Interviewer: The target is hydroxyproline-2-epimerase from bacteria.
Target sequence: MAKHIFDCIDAHTCGNPVRLVRSGAPELIGENMMDKREHFIKDYYWILKSLMFEPRGHDLMSGGFLYQPKSDEFDVGILFIETSGCLPMCGHGTIGLVTIMIEEKLVIPKNKGMVILETPAGRVDAYFSVKNGKVSM
Starting binder, a nanobody: EVQLQASGGGLVQPGGSLRLSCAASGIILKYYDVSWYRQAPGKQREVVATIFFNGGTDYQDSVEGRFTISRDMAKNTVYLQMNSLKPEDTAVYFCNAKKLSNPEKDYWGQGTQVTVSS

In silico complex, binder last:
């Protein structure tokens, strides 16, 4: 039986806890984030339960994974998870995940001060600024 | 089977140039973040330059302005152009490929020796 190991970066953004799953994300089938979300719900919902419910997570926490986006027009694909489900879009989750991905240099945006996200709900343009290595949105 | 073939090392005088190549088989590098690492004798392996899957780049401070990482996805190859070489650049250079979603399952190339000496 294989163990499942997830590396996470946990942070607070504007008073909201956020968890970026840095490593261990499942391989998902889908041409876009909407289809990847469907595959996650079908076969990998146990990951959401494992990471977002107590004792590892809680109801106030937003979480997410980073994926290759469907095309070069996007910088990164995002899949959102929280106790209420694998949501197509999450505003608090977006703020937290973008903060972490930029500060940790997980993604280098094509455009200065803006990261173009593919979410299951569609394109999101997230604007940010950096001061002394810290991101603000 | 995944293979990364690093090549292009050699002996060069200070101020000289070399171009390293990392050719891949078994994976498509377009979908990976690719980094060059180096390891000098008695030192820890350190990252020198990274080209992210979306084409963005990042460099170690000591090589910025002198080294350029680039890619040719038709040849499934990543390059490191090294200009204005210094004796402290002497090391074995390795290429590495990581996926954004699962960076711990990475691939390493064999090393290629770079020696900068008068």
């Amino acid at each position: 039986m294989a163990k499942h190991i997830f590396d996470c970066i946990d942070a607070h953004t504007c008073g909201n806890p956020v968890r970026l799953v840095r490593s261990g994300a499942p391989e998902l089938i889908g041409e876009n984030m909407m289809d990847k979300r469907e595959h996650f719900i079908k076969d990998y919902y146990w990951i959401l339960k494992s990471l977002m419910f107590e004792p590892r997570g809680h109801d106030l926490m937003s979480g997410g994974f980073l994926y290759q986006p469907k095309s070069d027009e996007f910088d990164v694909g995002i899949l959102f998870i929280e106790t209420s489900g694998c949501l197509p879009m999450c505003g608090h989750g977006t703020i937290g995940l973008v903060t972490i991905m930029i500060e940790e240099k997980l993604v280098i945006p094509k455009n200065k001060g803006m990261v173009i996200l593919e979410t299951p709900a569609g394109r999101v343009d997230a604007y940010f600024s950096v001061k002394n290595g810290k991101v603000s949105m | 089977e995944v293979q990364l073939q690093a090549s292009g090392g050699g002996l060069v005088q200070p101020g000289g140039s070399l171009r390293l190549s990392c050719a891949a088989s078994g994976i498509i590098l377009k979908y990976y973040d690719v980094s060059w690492y180096r390891q000098a004798p008695g030192k820890q392996r350190e990252v020198v330059a990274t080209i992210f899957f979306n084409g963005g780049t990042d460099y170690q401070d000591s090589v910025e302005g002198r080294f350029t990482i680039s890619r040719d996805m038709a040849k499934n190859t990543v390059y490191l152009q090294m200009n204005s070489l210094k004796p402290e650049d002497t090391a074995v250079y390795f290429c590495n490929a990581k996926k954004l979603s699962n960076p711990e399952k990475d691939y390493w190339g064999q090393g290629t020796q770079v020696t900068v000496s008068s």
Structures and binding outcomes alike are computational estimates drawn from modelled interfaces; none has been measured. Residues are numbered sequentially along each chain. The first trial makes one change to the starting binder, Y32N. Y32 sits in CDR1 and has no steady contact with the target. What's the predicted binding outcome of Y32N?

Designer: A reduction. The model finds no reliable placement for N32, so there are no new contacts to read. Y32 doesn't touch the target steadily either, so the contacts leave this result unexplained. The starting binder remains the reference.

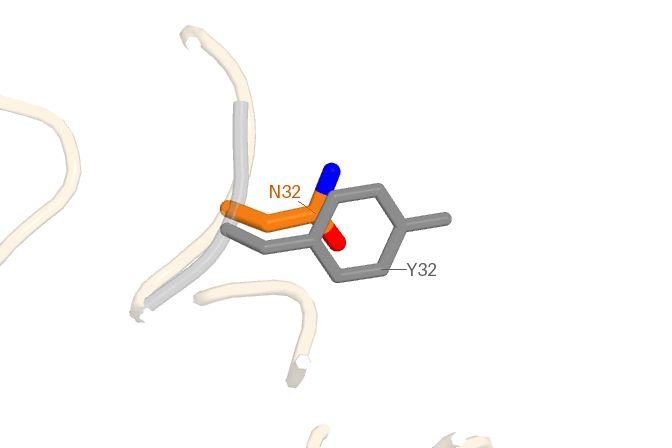
Y32N in close-up, with the old side chain gray and the new one orange; no target residue (blue in these close-ups) is near enough to be drawn. Each close-up shows one of several predicted models, with close polar atoms joined by dashes; a bond that most other predictions lack is treated as absent in the text.

Interviewer: The next trial pairs F53N in CDR2 with N102G in CDR3. F53 packs on the target's Q68, P69 and D75, while N102's side chain hydrogen-bonds to S23 and to the backbone of G24. Is this variant predicted to bind worse than the reference?

Designer: Yes, worse. Neither N53 nor G102 is placed with confidence. F53N swaps an aromatic ring for a small polar group, and N102G removes a side chain that hydrogen-bonds. Either loss could plausibly hurt, but this trial can't separate them. The reference doesn't change.

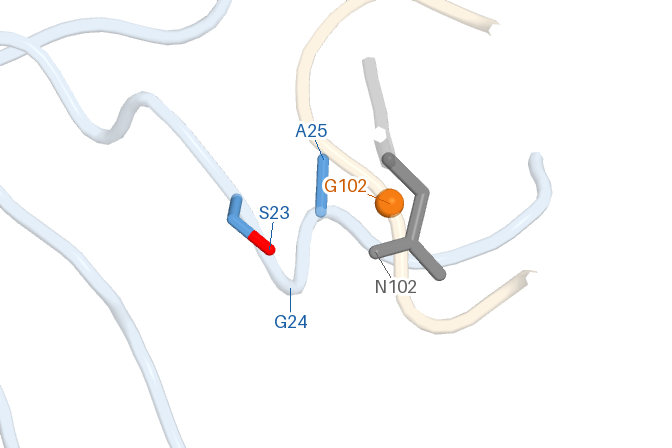
N102G laid onto the earlier design's pose, with target residues S23, G24 and A25.

Interviewer: Now F53 changes alone, to isoleucine. Imagine a version of the binder that differs from the reference only by F53I. How would its predicted affinity compare?

Designer: Lower than the reference. I53 has no dependable position in the model, so its contacts can't be described. Isoleucine is still hydrophobic but has no aromatic ring, which suggests that greasiness alone isn't enough here. F53 stays.

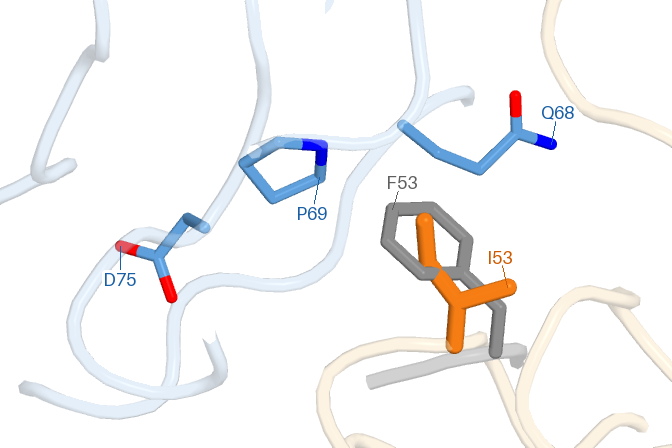
F53I beside target residues Q68, P69 and D75.

Interviewer: Back to position 102 in CDR3, this time with serine. N102 still has its hydrogen bonds to S23 and to the backbone of G24. What's the predicted outcome of N102S?

Designer: An improvement, and a puzzling one. S102 makes no steady contact with the target, and K99's salt bridge with the target's E27 disappears from the model. The one listed gain is D58 packing on K105. The contacts don't account for the better result. N102S is carried forward into the new reference.

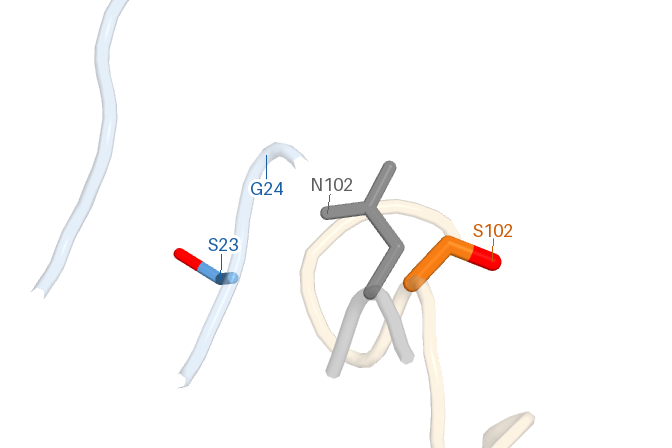
N102S beside target residues S23 and G24.

Interviewer: Next is F52I in CDR2. F52 packs on the target's L106 and I108. Is the F52I variant predicted to be a worse binder than the reference?

Designer: Yes, far worse. The model gives I52 no trustworthy placement. As at position 53, the aromatic ring is gone while the hydrophobic character remains, so the ring itself probably matters. F52 is kept.

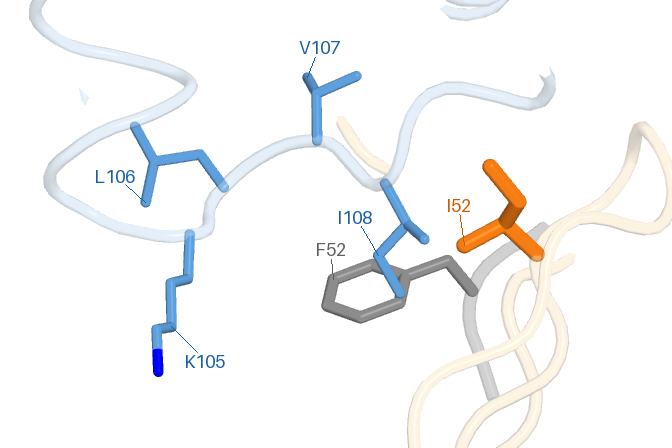
F52I beside target residues K105, L106, V107 and I108.

Interviewer: What if the ring stays? Picture the reference with F52Y as its only change. How would its predicted affinity compare?

Designer: Lower, though the drop isn't as large as with isoleucine. Y52 still packs on I108, and its side chain gains a hydrogen bond to the backbone of K105, but the packing on L106 is lost. A likely reason is that tyrosine's polar hydroxyl suits this greasy patch less well than plain phenylalanine. The reference holds.

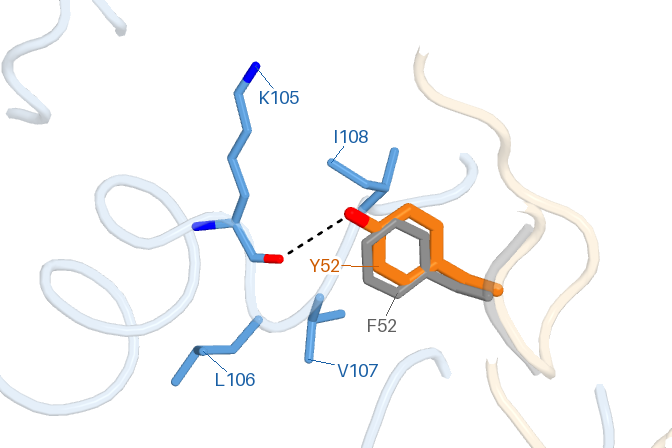
F52Y beside target residues K105, L106, V107 and I108.

Interviewer: The next trial makes two changes, Y31T in CDR1 and D58Y in CDR2. Y31 packs on the target's Q68; D58 packs on K105 and forms a salt bridge with it. What's the predicted binding outcome?

Designer: A large reduction. T31 still packs on Q68 and Y58 still packs on K105, but the salt bridge is gone. Elsewhere, F52 loses L106 and L100 loses V107. Tyrosine has no negative charge to offer the lysine, which may be part of the cause, though the two changes aren't tested separately. Neither is kept.

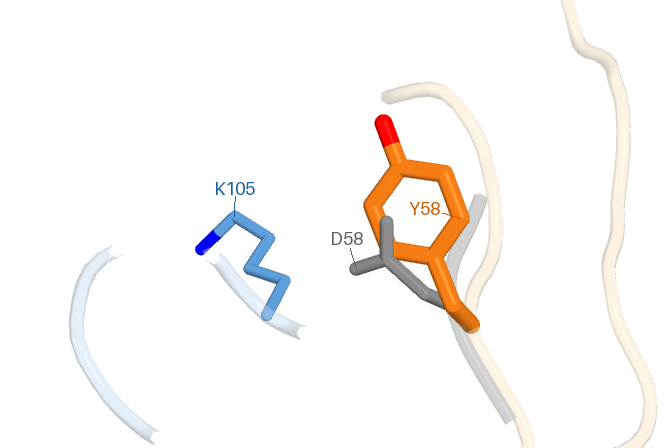
D58Y beside target residue K105.

Interviewer: Another pair: T57I in CDR2 and P103S in CDR3. T57 only grazes the target's I108, and P103 packs on S23. Is this variant predicted to be worse than the reference?

Designer: No, it's better. I57 still only brushes I108, and S103 makes slight contact with G24. The larger shifts are nearby: S101 gains backbone-to-backbone hydrogen bonds with G24 and A25, and F53 now packs on V76. In exchange, N54 loses K110, L100 loses V107 and S101 loses Y67. Perhaps the smaller serine lets the CDR3 loop sit closer, but the pair shares the credit for now. Both changes join the reference.

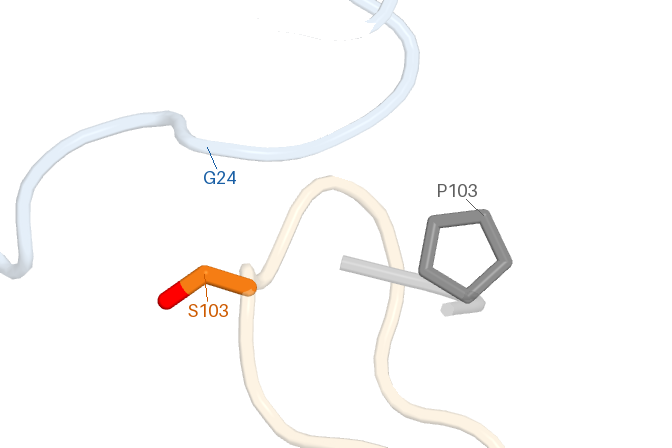
P103S, with the old binder laid onto the new pose, beside target residue G24.

Interviewer: Now CDR1 again. Y31 packs on the target's Q68, and its backbone hydrogen-bonds to the same residue. Take the reference and change only Y31G. How would its predicted affinity compare?

Designer: Higher than the reference, even though G31 has little more than a glancing contact with Q68. F53 also leaves Q68 and packs on V107. One inference is that removing the bulky tyrosine gives F53 room to settle on a more hydrophobic neighbor. Y31G is carried forward.

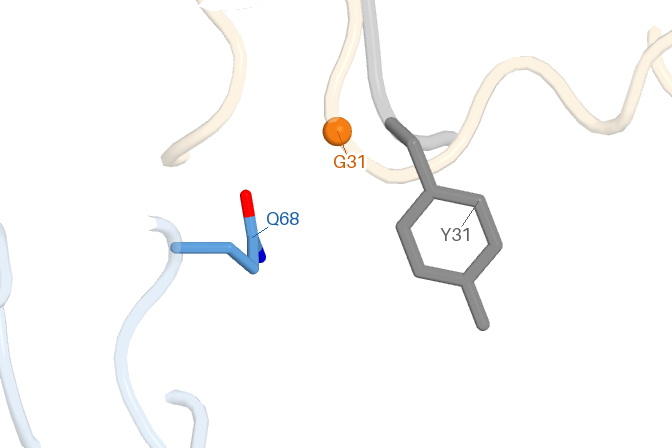
Y31G beside target residue Q68.

Interviewer: The next trial combines N54Y in CDR2 with S101D in CDR3. N54 packs on the target's D75, and its side chain hydrogen-bonds to D75 and to the backbone of I108. S101 shares backbone-to-backbone hydrogen bonds with G24 and A25, and its side chain bonds to the backbone of L66. What's the predicted outcome?

Designer: A large reduction. Neither new residue is confidently placed. Tyrosine is much bulkier than asparagine, and aspartate brings a charge that serine lacks. Either could disturb these bonds, and the trial doesn't say which does. The reference is unchanged.

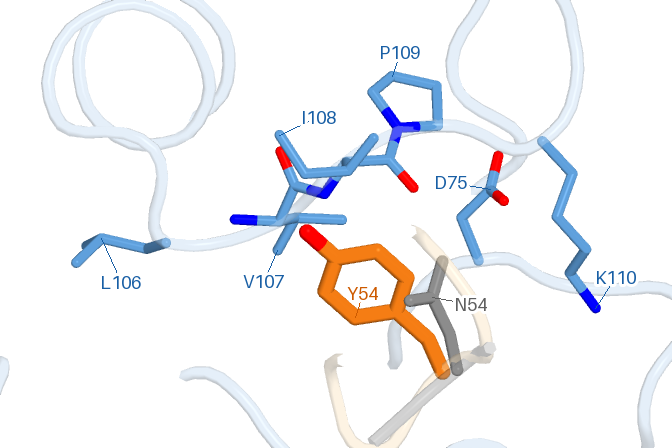
N54Y laid onto the earlier design's pose, with target residues D75, L106, V107, I108, P109 and K110.

Interviewer: G56, also in CDR2, barely meets the target's I108. Is the G56P variant predicted to bind worse than the reference?

Designer: Yes, far worse, although P56 itself gains contact, packing on I108 and K110. Meanwhile F52 loses L106 and D58 loses its salt bridge with K105. The larger residue probably pushes its more valuable neighbors out of place. G56 stays.

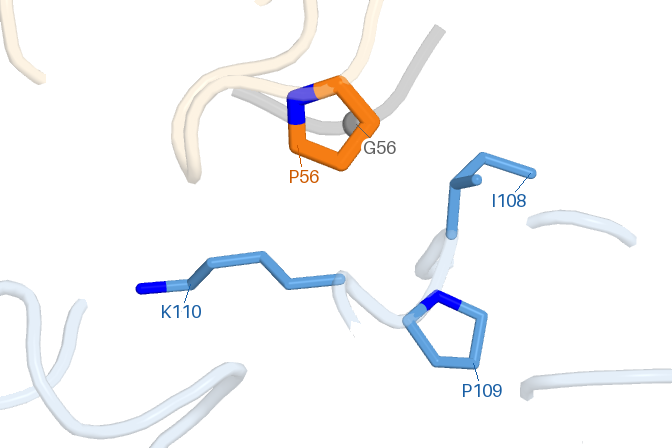
G56P beside target residues I108, P109 and K110.

Interviewer: The next change, S103P, restores the original proline while keeping everything else in the reference. S103 lightly touches the target's S23 and G24. How would the predicted affinity of this version compare?

Designer: Much lower than the reference. P103 packs on R22 and S23, S101 regains Y67, and E104 packs on S23. But F52 loses L106, and F53 trades V76 and V107 for Q68. The likely cost is hydrophobic packing by the two phenylalanines. This also isolates position 103: with the other accepted changes in place, serine is predicted to be clearly preferred. S103 stays.

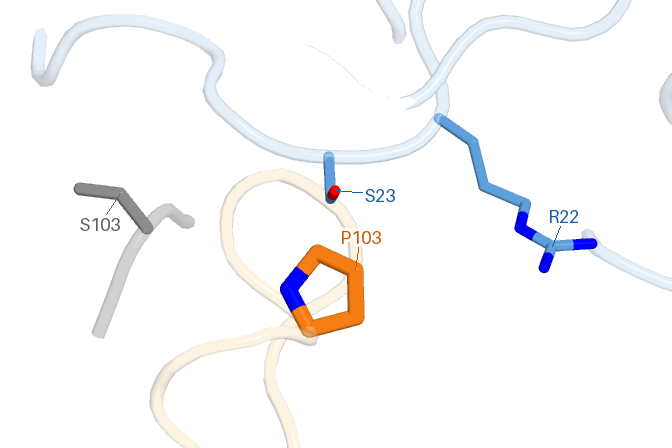
S103P, with the old binder laid onto the new pose, beside target residues R22 and S23.

Interviewer: F53 now packs on the target's P69, V76 and V107. What's the predicted binding outcome of F53G?

Designer: A large reduction. G53 merely skims Q68. N54 picks up a side-chain hydrogen bond to the backbone of D75, but that evidently doesn't compensate. Glycine has no side chain to cover this hydrophobic patch, which is the probable reason. F53 remains.

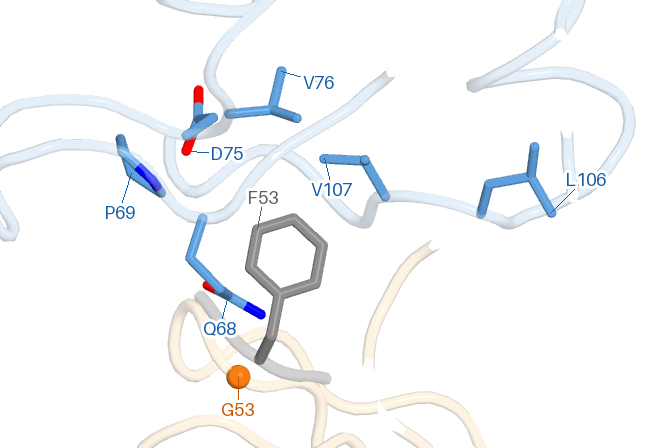
F53G beside target residues Q68, P69, D75, V76, L106 and V107.

Interviewer: Next come two CDR3 changes together, K99Y and S101G. K99 forms a salt bridge with the target's E27. S101 has its backbone bonds to G24 and A25, plus the side-chain bond to the backbone of L66. Is this variant predicted to be worse than the reference?

Designer: Yes, far worse. Y99 packs on Q68 instead of pairing with E27. G101 keeps the backbone bonds but loses the one to L66, and F53 moves from V107 back to Q68. An uncharged tyrosine can't replace lysine's attraction to a glutamate, so that loss may contribute, but the two changes aren't separated. The reference stands.

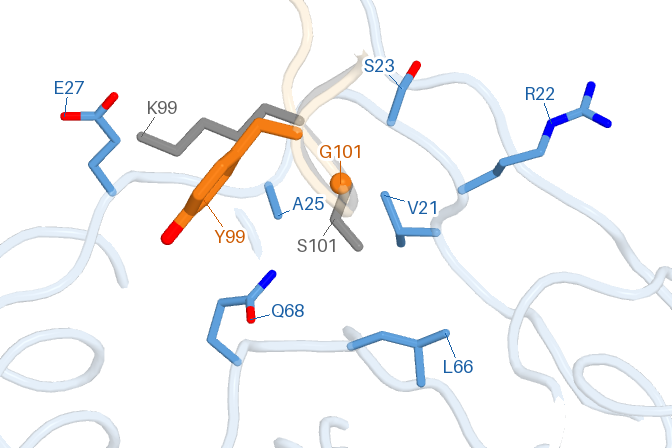
K99Y and S101G beside target residues V21, R22, S23, A25, E27, L66 and Q68.

Interviewer: N54 changes alone this time, to aspartate. It still packs on and hydrogen-bonds to the target's D75, and its side chain bonds to the backbone of I108. If N54D is the only difference from the reference, how does the predicted affinity compare?

Designer: Much lower. D54 has no reliable placement. The two side chains are similar in size, but aspartate is negatively charged and so is D75, so repulsion is the likely reason. N54 is kept.

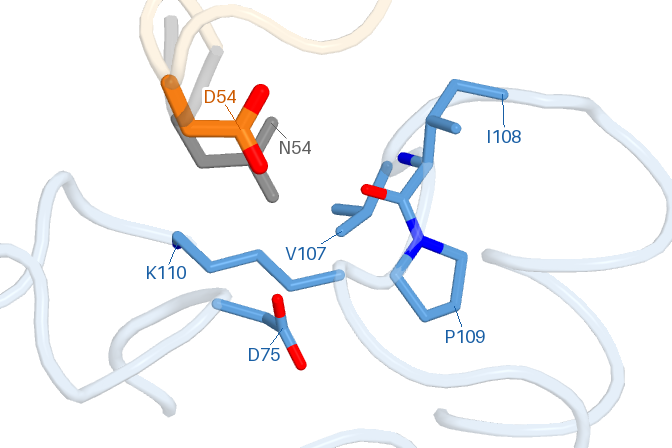
N54D beside target residues D75, V107, I108, P109 and K110.

Interviewer: That is the last trial. Which design is the overall best?

Designer: The reference as it now stands, carrying Y31G, T57I, N102S and P103S. It is predicted to bind far better than the starting binder.
Final sequence: EVQLQASGGGLVQPGGSLRLSCAASGIILKGYDVSWYRQAPGKQREVVATIFFNGGIDYQDSVEGRFTISRDMAKNTVYLQMNSLKPEDTAVYFCNAKKLSSSEKDYWGQGTQVTVSS

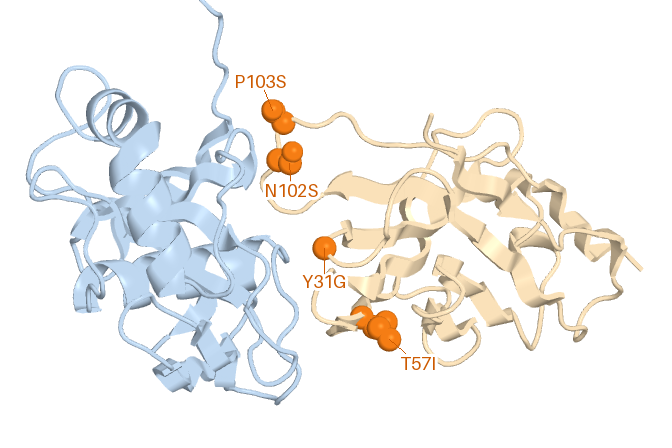
The whole final complex, with the target pale blue, the binder pale orange and the side chains that differ from the start shown as orange spheres.

Interviewer: So what does this target want from a binder?

Designer: The predictions favor two phenylalanines in CDR2 above all. F52 covers K105, L106 and I108, and F53 covers P69, V76 and V107. Isoleucine fares worse at both positions, tyrosine fares worse at 52, and glycine is far worse at 53.

Between and around those rings, they favor well-matched polar groups. N54 should stay neutral and able to hydrogen-bond, because a negative charge beside D75 is predicted to be costly. D58 facing K105 and K99 facing E27 look like useful charge pairs, though each was replaced only alongside another change.

In CDR3, L100 packs on L66 and Y67, while S101 bonds to G24, A25 and the backbone of L66. S101 was also changed only in pairs, so its own weight is uncertain. Serine is favored over proline at 103 and over asparagine at 102, where the contacts don't say why.

Small residues help where bulk gets in the way: glycine is favored over tyrosine at 31 and over proline at 56. Y32 is best left alone, for reasons the contacts don't show, and the share owed to T57I is unresolved.

The broader lesson is not to judge a change by its own contacts alone. P56 and P103 both gain packing, yet both are predicted to weaken binding as the phenylalanines lose theirs.